# Fitting a nanobody to an acyl carrier protein

The nanobody in this design covers a mostly helical patch on an acyl carrier protein from Salinisphaera. A methionine and a leucine form its greasy middle, and around them lie a serine, an arginine and several acidic side chains.

Target sequence: MNEQLRSVIADALDLEPAEVTPELTRGSDAVAWDSMGHLRLITAVEETFDIRLSMDEIEGITTAAELDGCVTTHTANK

Starting nanobody: EVQLQESGGGLVQAGGSLRLSCAASGRTFSIKSTGWFRQAPGKEREFVAEIIRSSGKTYYADSVKGRFTISRDNAKNTVYLQMNSLKPEDTAVYYCAAPLDDPDDPLYWGQGTQVTVSS

Co-folded model of the target and the binder:
């Protein structure tokens, strides 16, 4: 998983970097990745990587691994 | 049920200041945080700032850090966005929003207040 992305996720969700695993999942009881946290995270990712995610991607991303895949795809296509 | 009402928008010259208010009513204990978003014409709604009800922790988009300050008055169930050093790029409809109890539920949104910054 991209290390810059790990840092962005940790900051946006108020987690330690070690808590950001590929399996980290939106909406779980144990994390701040609720609907507000999701939109905060997407904004931080778009700003950091200078990319724009589609509405379908934003709604469909549920794990850190999926977000990493989207970032990789968008930055490879720039 | 929660209701959110924004106020304080208006027309201001570049370099000026405005303070937005988001008043909550109804089941306000169920609000875990309050955030501000904005939407300029032809652009998608973007996150601006958020304050966590319990801890008071704040988050800001990079574009507003150092210029905007989010704060709360829990006794009045009101969240404020102090907007300083305003730029024409800050022109947008500003919305407050709050998450409900279930982390998968959609956000509860206010109706929006227009902020226009003239050069």
């Amino acid at each position: 998983m991209n290390e810059q992305l790990r840092s962005v996720i940790a900051d946006a969700l108020d987690l330690e970097p070690a808590e950001v695993t590929p399996e980290l999942t939106r909406g779980s009881d144990a994390v701040a990745w609720d609907s507000m946290g999701h939109l905060r995270l997407i904004t931080a990712v778009e700003e950091t990587f200078d990319i724009r995610l589609s509405m379908d991607e934003i709604e469909g991303i549920t794990t850190a691994a999926e977000l990493d895949g989207c970032v990789t795809t968008h930055t490879a296509n720039k | 049920e929660v209701q959110l009402q924004e106020s304080g928008g208006g027309l201001v010259q570049a370099g000026g200041s405005l303070r937005l208010s988001c008043a909550a009513s109804g089941r306000t204990f169920s609000i875990k945080s309050t955030g501000w978003f904005r939407q300029a014409p032809g652009k998608e709604r973007e996150f601006v700032a958020e304050i966590i009800r319990s801890s008071g922790k704040t988050y800001y988009a990079d574009s507003v850090k150092g210029r905007f300050t989010i704060s709360r008055d829990n006794a009045k169930n009101t969240v404020y966005l102090q907007m300083n050093s305003l730029k024409p790029e800050d022109t947008a409809v500003y919305y407050c929003a709050a998450p409900l109890d279930d982390p998968d539920d959609p956000l509860y949104w206010g109706q929006g207040t227009q902020v226009t910054v003239s050069s």

Numbering runs sequentially along each chain, without an antibody scheme. All structures and binding effects here come from computation rather than measurement. Each round changes the template, meaning the best design so far.

## Round 1: K57Q

Can glutamine stand in for the nanobody's K57, a CDR2 residue that forms a salt bridge with the target's D14?

The result is a large predicted loss, and the model no longer settles on a binding pose. Glutamine is polar but uncharged, so the missing attraction to D14 is the likely cause.

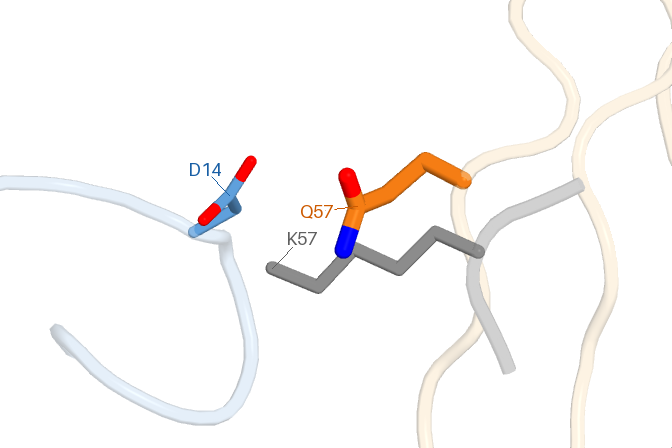
K57Q beside the target's D14, with the old side chain gray, the new one orange and target residues blue. These views use one predicted model apiece and draw its polar contacts as dashes; only those that persist from model to model count as bonds in the text.

## Round 2: D104N/L107I

What happens when two CDR3 residues take similar substitutes? D104 grazes the target's G27 and S35, while L107 rests against S35 and M36.

This variant is expected to be a much weaker binder, with no reliable pose. Isoleucine branches closer to the backbone and may fit poorly, but either change could be responsible.

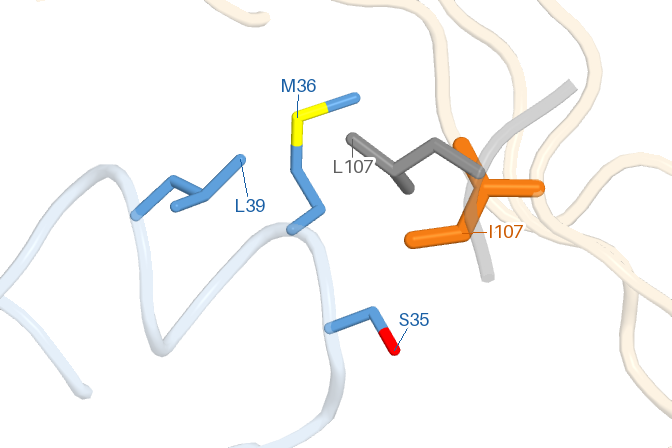
L107I, laid onto the earlier design's pose, with the target's S35, M36 and L39.

## Round 3: K32N/E50V

How does the nanobody fare with two charges removed? K32 in CDR1 pairs with the target's D34, and E50 in CDR2 pairs with R40 while leaning on M36.

The predicted loss is large, and the pose becomes uncertain. Neither replacement can form a salt bridge, though this round cannot say which matters more.

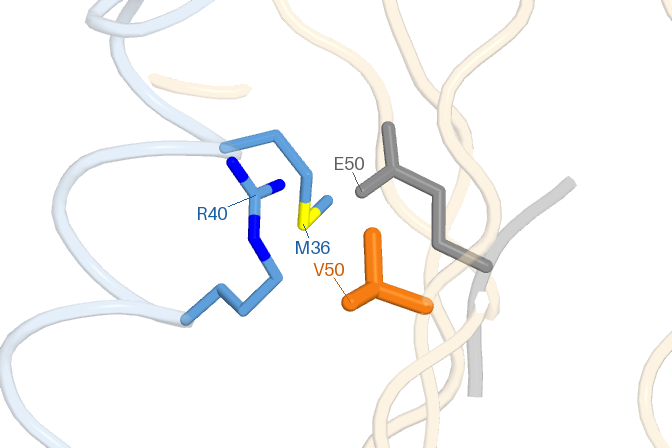
E50V with the target's M36 and R40.

## Round 4: D104L

What does leucine do in place of the nanobody's D104, which only brushes the target's G27 and S35?

It brings a predicted gain, and D104L joins the template. L104 lies against the target's R26 and G27, probably turning a marginal contact into useful packing. The gain comes even though the nanobody's K32 loses its salt bridge to D34.

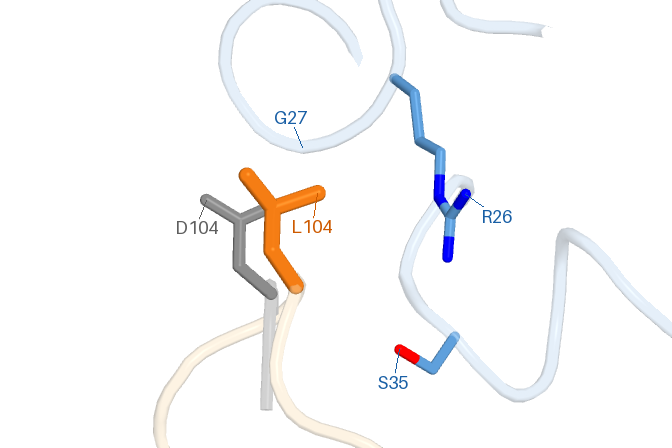
D104L with the target's R26, G27 and S35.

## Round 5: P103D

Can aspartate replace P103? This CDR3 proline sits against the target's G27 and D34, and its backbone hydrogen-bonds to S35.

The variant is expected to be a weaker binder. The backbone bonding survives, but D103 lands near the target's D29 and D34, where like charges probably repel. Both it and L104 also lose contact with G27.

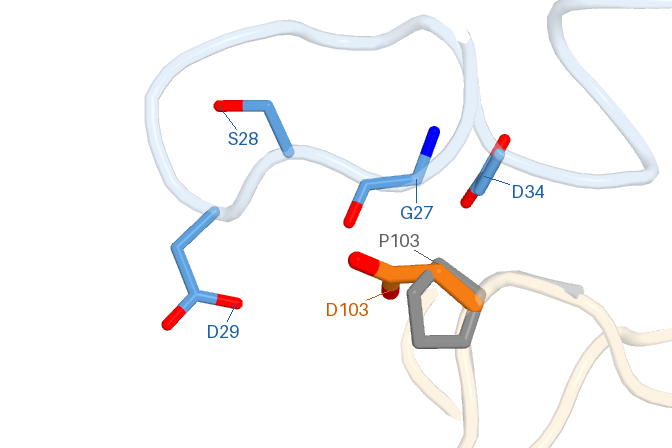
P103D with the target's G27, S28, D29 and D34.

## Round 6: Y59M

Does the aromatic ring matter at Y59, the CDR2 residue lying against the target's R40?

Predicted binding is about the same, so the template keeps tyrosine. M59 also packs against R40, which suggests that a flexible nonpolar chain can do the ring's job.

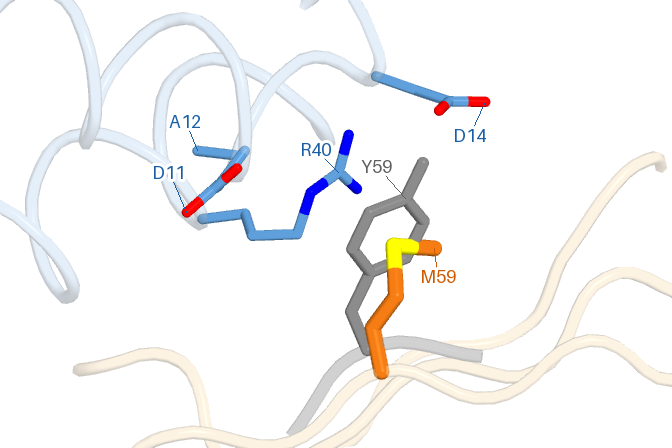
Y59M with the target's D11, A12, D14 and R40.

## Round 7: K57R

What if arginine takes over from the nanobody's K57, opposite the target's D14?

There is no clear predicted gain or loss, and lysine stays. R57 keeps the D14 salt bridge and adds both a bridge and a backbone hydrogen bond to D11. Together with K57Q, this suggests that positive charge is what counts, with little reward for extra contacts.

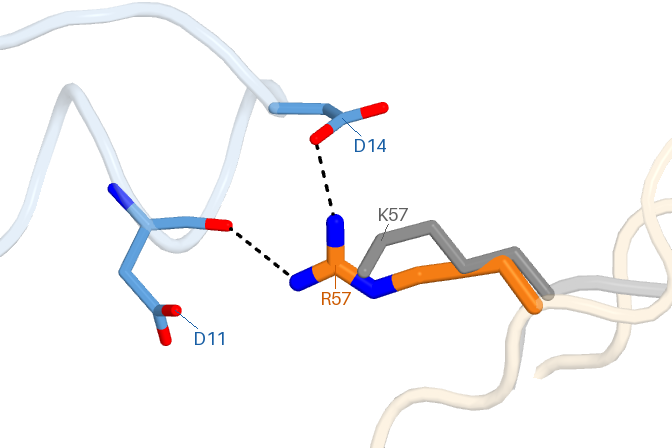
K57R with the target's D11 and D14.

## Round 8: L104A

Would alanine serve in place of the nanobody's L104, which covers the target's R26 and G27?

Shortening the side chain gives a predicted loss. A104 leaves both residues and merely grazes S35. Leucine's advantage therefore seems to involve its reach, beyond simply removing the original negative charge.

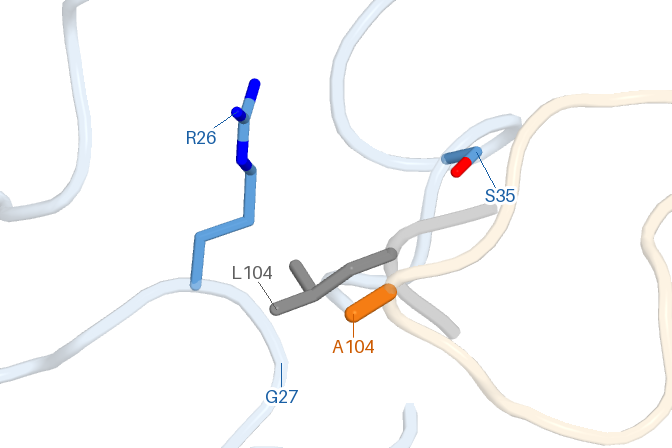
L104A with the target's R26, G27 and S35.

## Round 9: L107A

How does alanine do at L107, where CDR3 meets the target's S35 and M36?

A much weaker binder is expected, and no dependable pose emerges. With only one change made, the loss belongs to this position. A methyl group is probably too small to cover the hydrophobic M36.

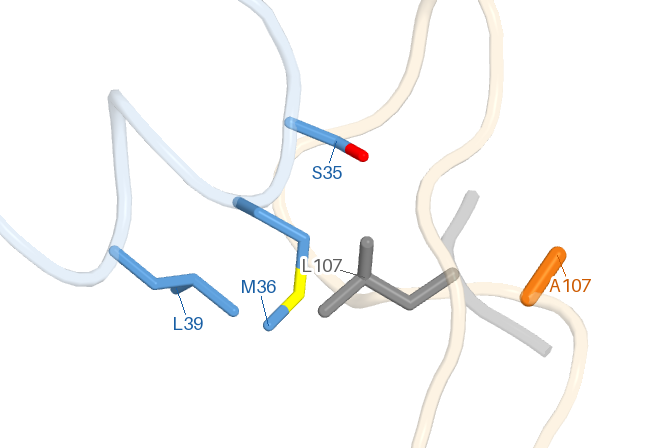
L107A with the target's S35, M36 and L39.

## Round 10: S55N/P106K

What comes of changing two peripheral residues? S55 in CDR2 has no lasting target contact, and P106 in CDR3 just skims the target's S35.

Together they yield a predicted gain, and both enter the template. Neither new side chain touches the target steadily. Elsewhere, the nanobody's K32 regains its bridge to D34, and framework residues F47 and S63 gain backbone hydrogen bonds with the target's T43 and E47, while P103 slips off G27 and D34.

The binder may be sitting a little differently, but the contacts offer no direct explanation, and neither change can take the credit alone.

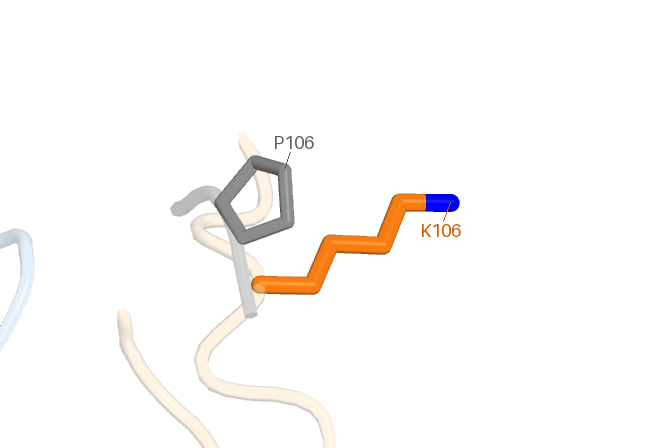
P106K, with the old binder laid onto the new pose and no target residue close enough to draw.

## Round 11: P99R

How does arginine compare with P99, the CDR3 proline touching the target's M36?

Predicted binding holds level, leaving the template as it is. R99 keeps the M36 contact and forms a salt bridge with D34, while the nanobody's S63 loses its backbone hydrogen bond with E47. The cost of shielding a charge from water may offset the new bridge.

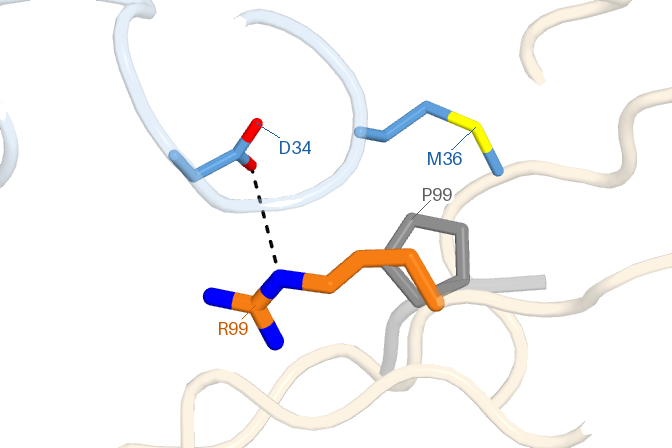
P99R with the target's D34 and M36.

## Round 12: D105E/L107M

What do longer side chains do at these CDR3 positions? D105 sits against the target's D34 and makes several hydrogen bonds with S35, and L107 contacts S35 and M36.

The pair produces a large predicted loss. M107 keeps its packing and extends to L39, but E105 hardly touches S35. The lost hydrogen bonds are the likelier cause, although neither change is tested alone.

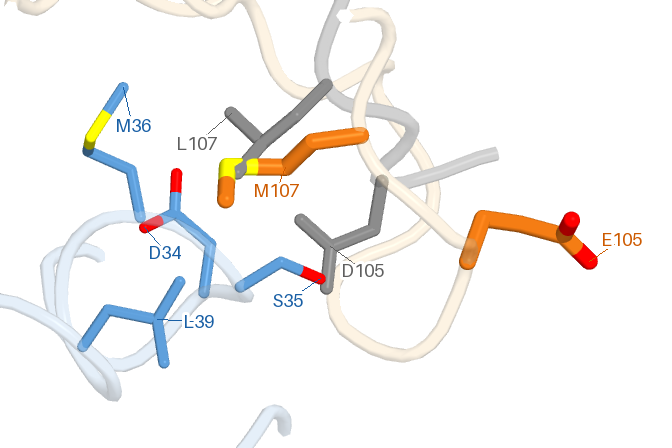
D105E/L107M with the target's D34, S35, M36 and L39.

## Round 13: K32R

Is arginine interchangeable with the nanobody's K32, which bridges to the target's D34?

Here the swap is expected to make a weaker binder. R32 keeps the bridge and P103 regains contacts, but the nanobody's S63 loses its hydrogen bonds with the target's E47. The bulkier group may nudge the pose, though the contacts leave the reason unclear.

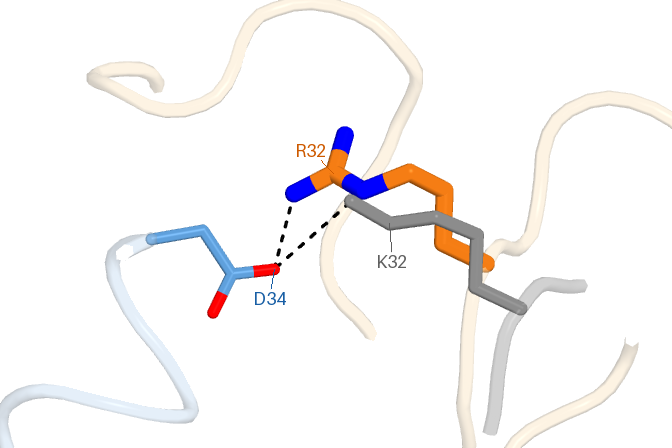
K32R with the target's D34.

## Round 14: P99L

What does leucine make of the spot where the nanobody's P99 meets the target's M36?

The variant is expected to be a stronger binder and becomes the template. L99 packs against both D34 and M36, and L107 now reaches L39. Since arginine made little difference here, added nonpolar bulk seems to suit this site better than added charge.

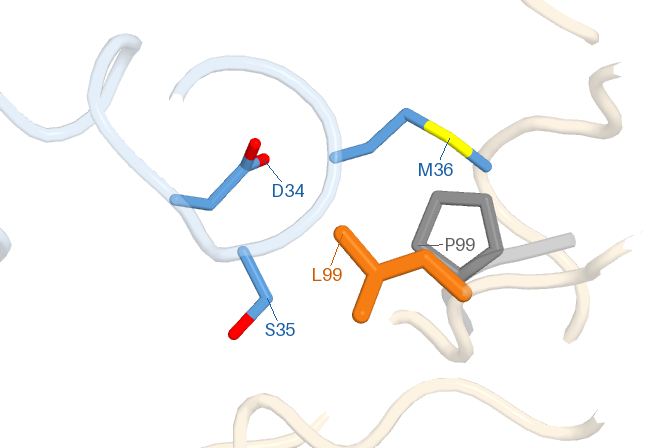
P99L with the target's D34, S35 and M36.

## Round 15: T34N/L107S

How does the interface take two polar replacements? The nanobody's T34, in CDR1, lightly touches the target's M36, while L107 covers S35, M36 and L39.

A large predicted loss follows. N34 still grazes M36, but S107 makes no lasting contact. That echoes L107A and points to lost hydrophobic packing, though T34N may contribute.

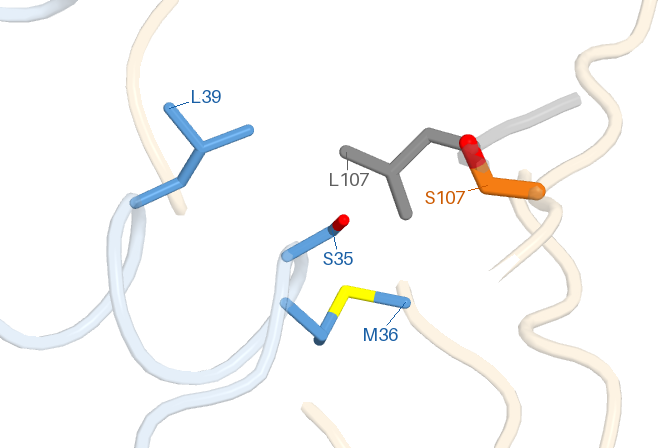
L107S with the target's S35, M36 and L39.

## Round 16: E50M

Can methionine replace the nanobody's E50, which touches the target's M36 and forms a salt bridge with R40?

This change is a predicted loss, so glutamate stays. M50 packs against both residues but cannot pair with arginine's charge. Packing alone apparently falls short, which also fits the round that included E50V.

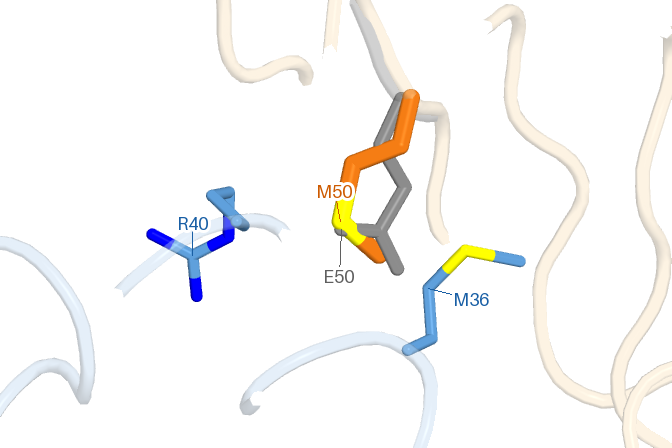
E50M with the target's M36 and R40.

## The resulting design

The best design carries S55N/P99L/D104L/P106K. It is expected to be a much stronger binder than the starting nanobody, and its interface is modelled with confidence.

Final nanobody: EVQLQESGGGLVQAGGSLRLSCAASGRTFSIKSTGWFRQAPGKEREFVAEIIRSNGKTYYADSVKGRFTISRDNAKNTVYLQMNSLKPEDTAVYYCAALLDDPLDKLYWGQGTQVTVSS

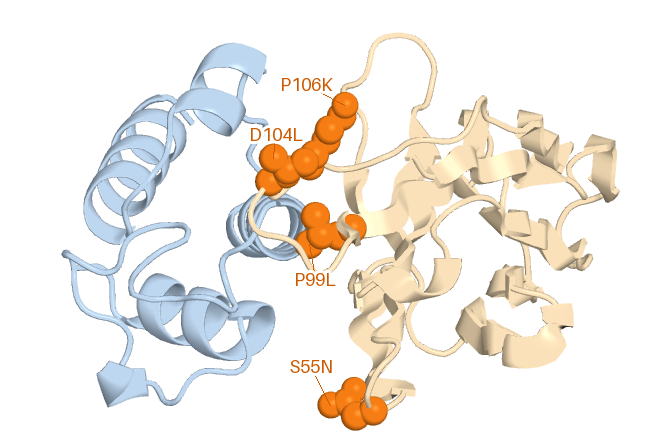
The whole final complex, with the target pale blue, the binder pale orange and side chains that differ from the start as orange spheres.

## What this target wants from a binder

The predictions favor hydrophobic cover over the target's M36 and L39. The nanobody supplies it through L99 and L107, with the framework's F37 and W109 alongside. Every variant that replaces L107 fares much worse, though only alanine is tested alone. Leucine is also preferred to aspartate or alanine at 104, even though its packing on the target's R26 and G27 is not a firm feature of the final interface.

Around that core, the predictions favor matched charges: lysine or arginine at binder position 57 for the target's D14, glutamate at 50 for R40, and lysine over arginine at 32 for D34. The short D105 appears well suited to hydrogen bonding with the target's S35, and either tyrosine or methionine at 59 can lie against R40.

They argue against shrinking L107, removing the charge at 50 or 57, and placing an acid at 103 near the target's D29 and D34. Extra salt bridges, as at 57 and 99, bring no clear predicted gain.